# Editing a minibinder against the protease Prp

The target is Prp, a ribosomal processing cysteine protease from a Spirochaetales bacterium. The site is a mostly helical surface, bordered by strands and loops, that mixes hydrophobic and charged side chains.

Target sequence: MQGYRVIRVRASLAGNGCLQALEATGHAFRVASGYSPVCAAVTAFLRTAGELLGAEKELEVRVSAPEEGSFAMRVGEVPSHRVCRIQGITDFLLFGIQRLAEDAPEEVSFIFKEGE

Starting binder, 84 residues in three helices and their loops: MSEYYEILDESIEESREVVREMVEEDGVELSEEELEAIEAELAAIVRRTFEAIIEVRERAGLRPGESAFREFLRLEGIDPASLN

Predicted structure:
């Protein structure tokens, strides 16, 4: 099923509202079978978050793509003076994914979980 | 609050890069006009996300460091464990 599939995103937050972990599958974009603005938007949100978090010098971020169309990210402890920046990145990512899931539930499934 | 404006600018730029990279990876030939239309649509989605975050923060009177996403879920009555 190469031309259409539900993008599944699971994410968790630390108590301070900063992203703790995220996993996404099924987000491969298939232009040949038709443009999907939803898939492209999910990918843009994920890549933006990964790039911005990875640019934080005092933050340990682990990003992996264990198979095609998969994405996983784990975020270490956030220093107190950087919390607002990381919360902003987190809000943008999760709010973006949630709005896409609301607008196109047949294309995006989002599960949010409080972290520890 | 400047974090959200900086993140908006960064997200718009990344969305353009994502479209072009994904098209290249799929090996599909699109005209420049087709690419620009897709990029504009994504930029609009990103801008609407920014606007929605700001609206939630203003409506709820959120302080610096408070998560708009958690407040959004609360206002919508969404149980995080049961999303989708």
């Amino acid at each position: 099923m190469q031309g259409y599939r539900v993008i599944r995103v699971r994410a968790s937050l630390a108590g301070n509202g900063c992203l703790q972990a995220l996993e996404a599958t099924g987000h491969a974009f298939r232009v040949a079978s038709g443009y999907s603005p939803v898939c492209a938007a999910v990918t843009a949100f994920l890549r933006t978050a990964g790039e911005l978090l990875g640019a934080e010098k005092e933050l340990e971020v682990r990003v992996s793509a264990p198979e095609e169309g998969s994405f996983a990210m784990r975020v270490g402890e956030v220093p107190s003076h950087r919390v607002c920046r990381i919360q902003g990145i987190t809000d943008f990512l999760l709010f973006g994914i949630q709005r896409l899931a609301e607008d196109a539930p047949e294309e995006v499934s989002f599960i949010f979980k409080e972290g520890e | 609050m400047s974090e959200y404006y900086e993140i908006l600018d960064e997200s718009i730029e990344e969305s353009r890069e994502v479209v072009r990279e994904m098209v290249e990876e799929d090996g599909v030939e699109l005209s420049e006009e087709e690419l620009e239309a897709i990029e504009a649509e994504l930029a609009a989605i990103v801008r609407r996300t920014f606007e929605a975050i700001i609206e939630v923060r203003e409506r709820a009177g959120l302080r610096p460091g408070e998560s708009a996403f958690r407040e959004f879920l609360r206002l919508e009555g969404i149980d995080p464990a049961s999303l989708n």

All structures here are computed, so every effect on binding is a prediction rather than a measurement. Each candidate builds on the working design, the best so far. Edited residues are the binder's, and their contact partners are the target's.

## Alanine 68 to arginine

Ala68, in helix 3, makes a backbone hydrogen bond to target Asp91. Judged against the working design, this candidate's predicted hold is far looser.

Arginine forms a salt bridge with Asp91, but helices 1 and 2 lose contacts. Accommodating its bulk may shift the whole binder.

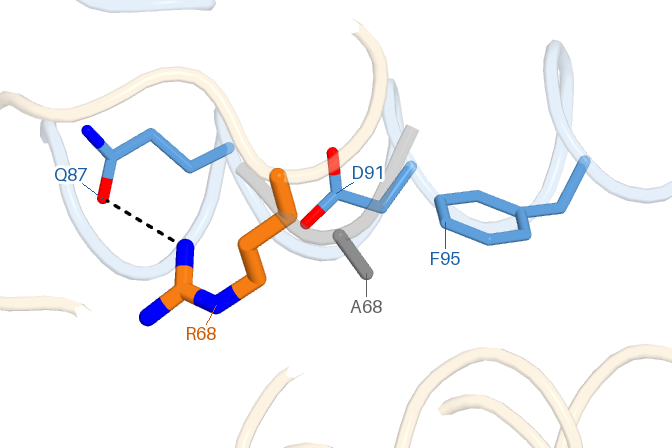
Alanine 68 to arginine near target Gln87, Asp91 and Phe95, with the old side chain gray, the new orange and target residues blue. Throughout, dashed lines are the polar contacts of just the one model drawn; only those that persist from model to model count as bonds in the text.

## Glutamate 21 to asparagine, arginine 70 to lysine

Glu21, in helix 1, pairs with target Arg47. Arg70, in helix 3, touches Leu13, pairs with Glu114 and hydrogen-bonds to the Ala14 backbone. The predicted binding verdict: worsened.

Asparagine gives up the salt bridge, while lysine keeps its own but drops the backbone bond. Either loss could be responsible.

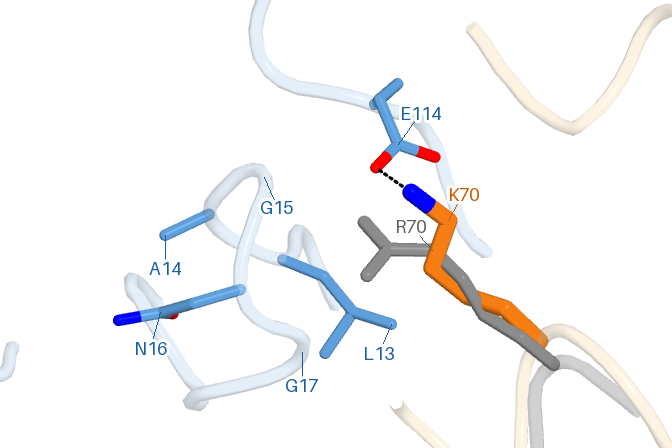
Arginine 70 to lysine near target Leu13, Ala14 and Glu114.

## Isoleucine 7 to valine

Ile7, in helix 1, rests against target Leu52, Gly88, Ile89 and Phe92. The computed outcome is a gain in binding, and the edit is kept.

Valine meets Arg85, Gly88 and Ile89, and binder residues 4, 8 and 12 gain contacts. A smaller side chain may let the helix settle closer, outweighing lost salt bridges to Arg85.

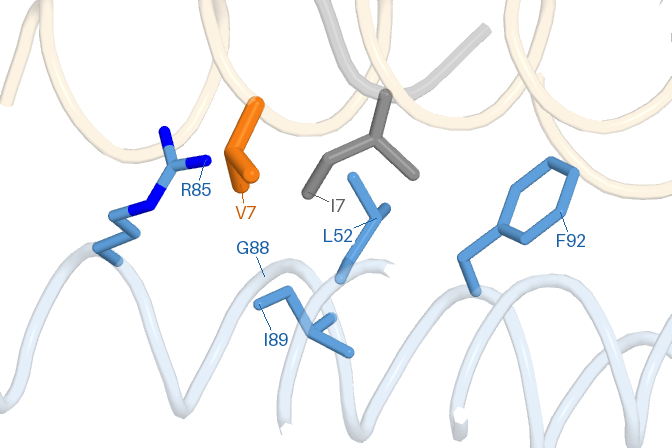
Isoleucine 7 to valine near target Gly88, Ile89 and Phe92.

## Glutamate 3 to glycine, glutamate 25 to tyrosine

In helix 1, Glu3 only grazes target His81 and Cys84, while Glu25 pairs with Arg47. With both edits introduced, predicted affinity holds steady, and neither is kept.

Glycine brushes Arg85, and tyrosine finds no lasting partner. Both glutamates appear dispensable.

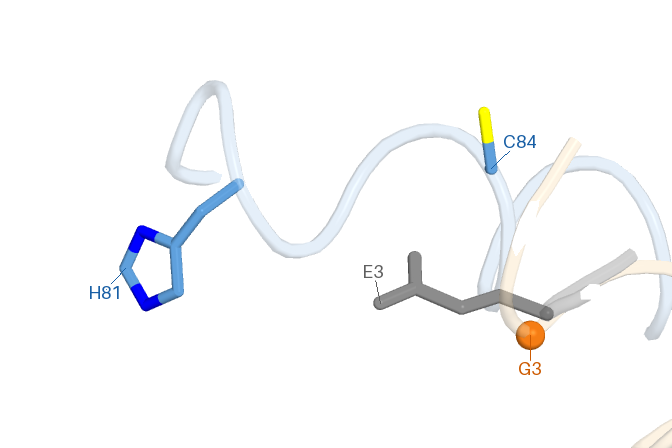
Glutamate 3 to glycine near target His81 and Cys84.

## Glutamate 25 to glutamine

This edit alone removes the charge that pairs with target Arg47. Should the binder carry it, affinity is expected to hold steady, so the working design stands.

Glutamine makes no stable contact. The salt bridge apparently adds little, as is common where water competes for charges.

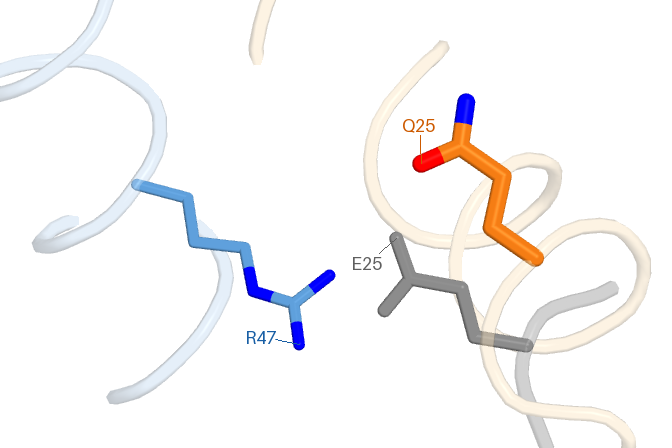
Glutamate 25 to glutamine near target Arg47.

## Valine 46 to isoleucine, phenylalanine 69 to glutamine

Val46, in helix 2, touches target Phe92. Phe69, in helix 3, nestles among Leu94, Phe95, Gln98, Phe110 and Phe112. Against the working design, the modelled hold is far looser.

Isoleucine adds Phe45, but glutamine retains only Phe95. Putting a polar amide into a largely hydrophobic pocket is the likelier cause, though the edits are not separated.

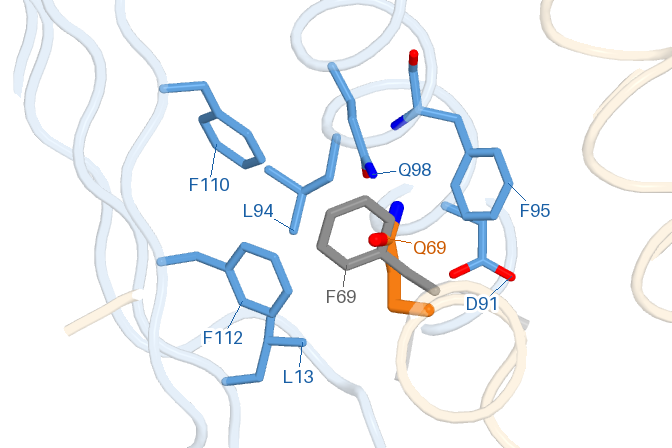
Phenylalanine 69 to glutamine near target Leu94, Phe95, Phe110 and Phe112.

## Glutamate 41 to lysine, phenylalanine 72 to tyrosine

Glu41, in helix 2, touches target Pro37, and Phe72, in helix 3, lies on Phe95 and Gln98. The computed binding verdict: improved, and both edits carry forward.

Lysine stays on Pro37 and pairs with Asp103. Tyrosine preserves the ring contacts while hydrogen-bonding to Arg99 and Glu102. Either set of added polar contacts could account for the gain.

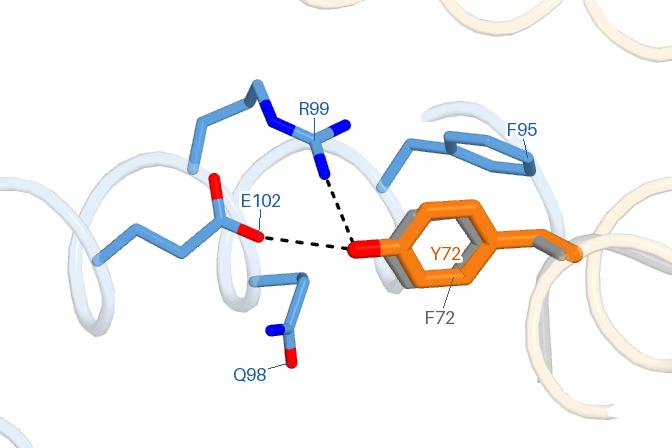
Phenylalanine 72 to tyrosine near target Phe95, Gln98, Arg99 and Glu102.

## Isoleucine 12 to valine, valine 46 to phenylalanine

Ile12 and Val46 reach target Phe92 from helices 1 and 2. The outcome is a predicted gain in binding, and both edits join the working design.

Val12 still touches Phe92, while Phe46 spans Ala44, Phe45 and Phe92. The ring plausibly fills this aromatic patch better, although the trim at position 12 may contribute.

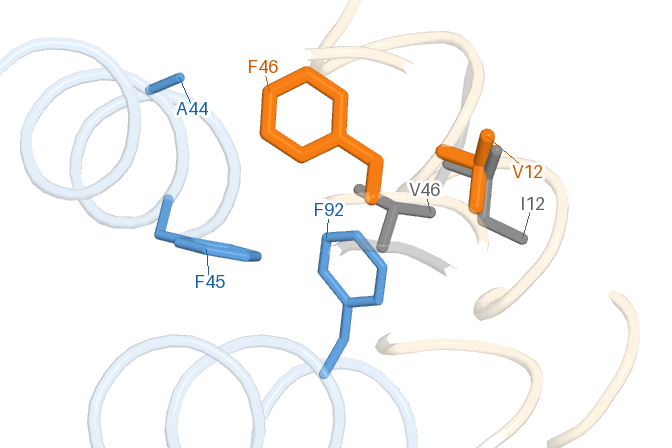
Valine 46 to phenylalanine and isoleucine 12 to valine near target Ala44, Phe45 and Phe92.

## Alanine 68 to isoleucine, leucine 73 to tyrosine

In helix 3, Ala68 now touches target Phe95, and Leu73 meets Gln98 and Phe112. With these edits introduced, predicted affinity falls.

Tyrosine keeps both partners and hydrogen-bonds to Gln98. Isoleucine leans on Asp91, and binder Phe69 loses its backbone bond to that residue. Crowding at position 68 would fit the arginine result too, but tyrosine may share the blame.

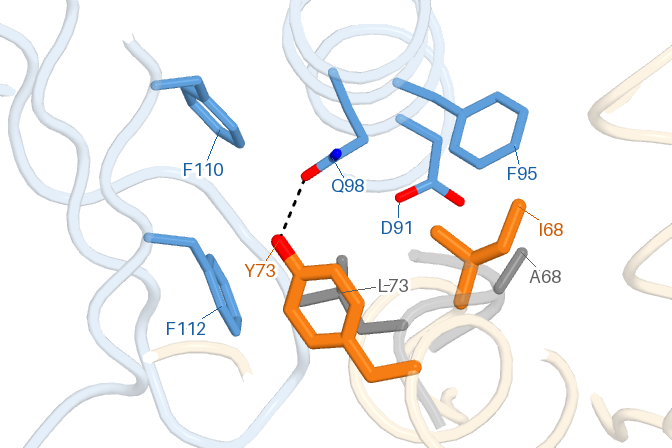
Leucine 73 to tyrosine and alanine 68 to isoleucine near target Asp91, Gln98 and Phe112.

## Arginine 70 to glutamine, tyrosine 72 to aspartate

Arg70 engages target Leu13, Glu114 and the backbone of Ala14 and Gly15. Tyr72 contacts Phe95, Gln98, Arg99 and Glu102. Should the binder carry both edits, affinity is expected to fall.

Glutamine keeps only Leu13. Aspartate keeps only Phe95 and brings a negative charge near Glu102. Lost polar bonds and repulsion could both matter.

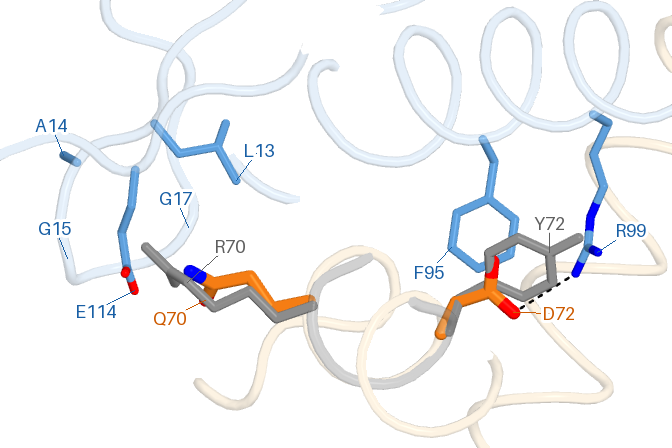
Arginine 70 to glutamine and tyrosine 72 to aspartate near target Leu13, Phe95 and Glu114.

## Phenylalanine 69 to methionine, tyrosine 72 to arginine

Phe69 occupies the pocket by target Leu94 and Phe112, and Tyr72 hydrogen-bonds to Glu102. Against the working design, the predicted hold is neither firmer nor looser, and neither edit stays.

Methionine contacts Leu13, Leu94, Phe95 and Phe112. Arginine lies along Phe95 and Gln98 and pairs with Glu102. Each seems to preserve its predecessor's role, though opposing effects could be cancelling.

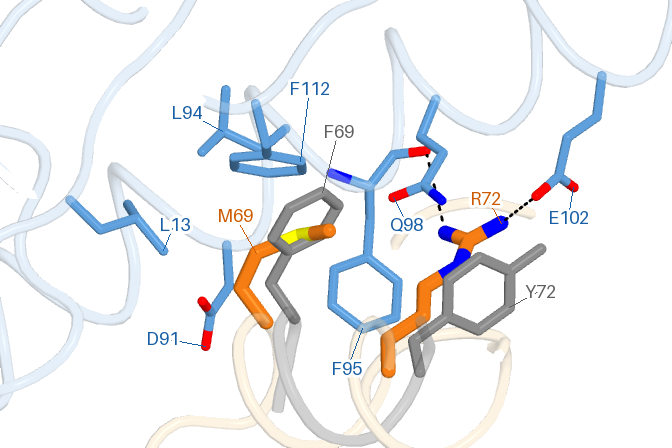
Phenylalanine 69 to methionine and tyrosine 72 to arginine near target Leu94, Phe95 and Glu102.

## Glutamate 14 to asparagine, lysine 41 to glutamate

Glu14, in helix 1, touches target Thr48 near the like-charged Glu51. Lys41 now touches only Pro37. The predicted binding verdict: steady, so neither edit is adopted.

Asparagine hydrogen-bonds to Thr48 and Glu51, and glutamate keeps Pro37. The charge at position 41 may matter little, unless asparagine offsets its reversal.

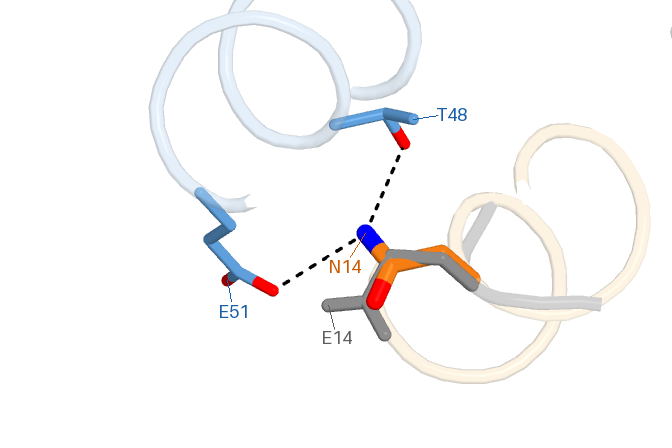
Glutamate 14 to asparagine near target Thr48 and Glu51.

## Valine 28 to arginine, glycine 65 to serine

Both sit in binder loops, Val28 against target Val31 and Ala32, and Gly65 skimming Asn16 and Gln87. The computed outcome is no real change in binding, and the working design stands.

Arginine only grazes Gly34, and serine remains as peripheral as glycine. These side chains probably contribute little.

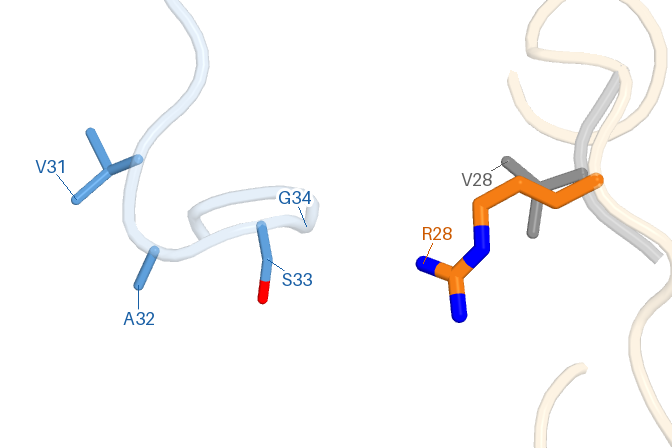
Valine 28 to arginine near target Val31, Ala32 and Gly34.

## Tyrosine 72 to isoleucine

Tyr72 covers target Phe95, Gln98 and Arg99 and bonds to Glu102. With isoleucine introduced, modelled affinity falls.

Only the Phe95 contact survives. Like aspartate, isoleucine seems too short to reach the polar partners available to tyrosine and arginine.

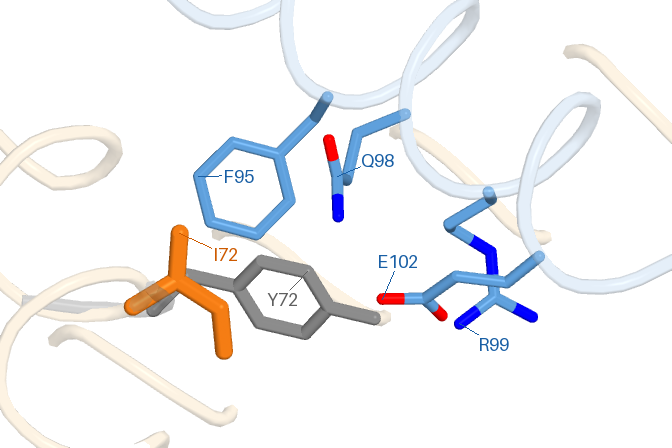
Tyrosine 72 to isoleucine near target Phe95, Gln98, Arg99 and Glu102.

## Phenylalanine 69 to aspartate

Phe69 fills its hydrophobic pocket while its backbone bonds to target Asp91. Should the binder carry aspartate, affinity is expected to fall sharply.

Aspartate holds no lasting contact, and its binder neighbours lose some too. Burying a charge is costly, and together with glutamine and methionine, this result suggests the pocket needs a nonpolar occupant.

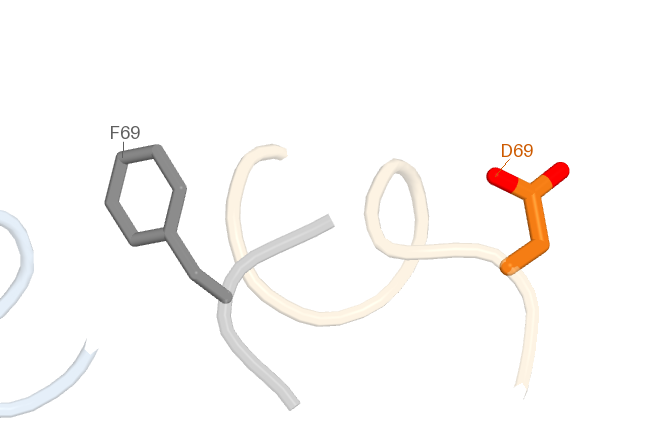
Phenylalanine 69 to aspartate, with the old binder laid onto the new pose and no target residue close enough to draw.

## Valine 18 to tryptophan, alanine 81 to methionine

Val18, in helix 1, touches target Ala44 and Arg47, while Ala81, in the binder's tail, grazes Phe112. Against the working design, the predicted hold is about the same, and neither edit is kept.

Tryptophan adds Thr48, and methionine reaches Lys113. The extra contacts bring no evident benefit, and they do not reveal why.

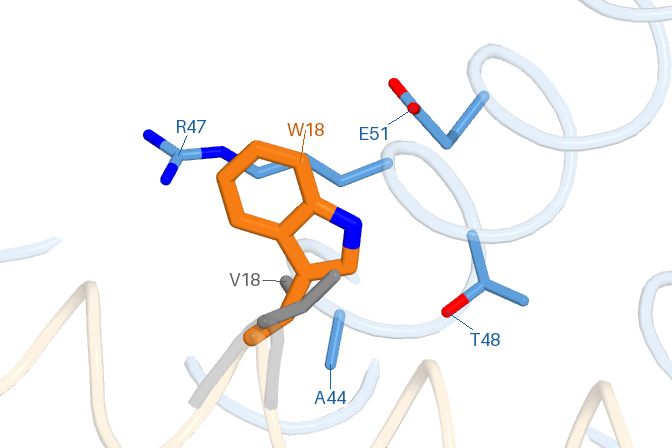
Valine 18 to tryptophan near target Ala44, Arg47 and Thr48.

## What this target wants from a binder

The best design carries valines at 7 and 12, lysine at 41, phenylalanine at 46 and tyrosine at 72. It is predicted to bind far better than the start.

Final sequence: MSEYYEVLDESVEESREVVREMVEEDGVELSEEELEAIEAKLAAIFRRTFEAIIEVRERAGLRPGESAFREYLRLEGIDPASLN

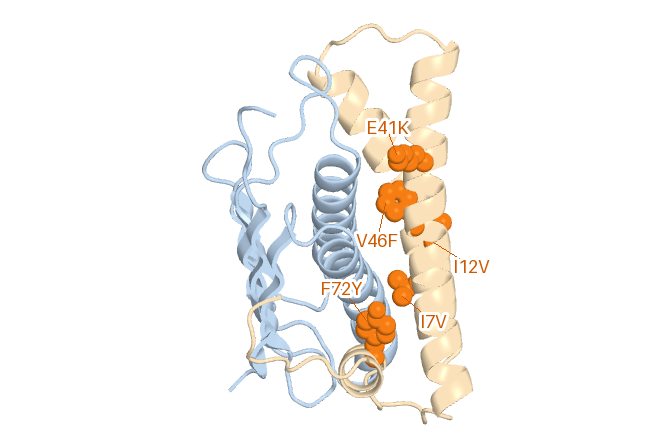
The final complex, with the target pale blue, the binder pale orange and side chains that differ from the start as orange spheres.

On helix 3, the predictions favor a large nonpolar residue at 69, phenylalanine or possibly methionine, against target Leu94, Phe95 and Phe112. Position 72 suits a long side chain with a polar tip that reaches target Glu102. Paired edits also point to keeping arginine at 70, where it engages both Glu114 and the target backbone.

On helices 1 and 2, they favor compact valine at 7 against target Gly88, and phenylalanine at 46 together with valine at 12 around target Phe92. Binder positions 3, 25, 28 and 65 look tolerant.

They argue against bulk at 68, polar or charged residues at 69, and short or acidic residues at 72. An added salt bridge is unlikely to help if it disturbs the surrounding packing.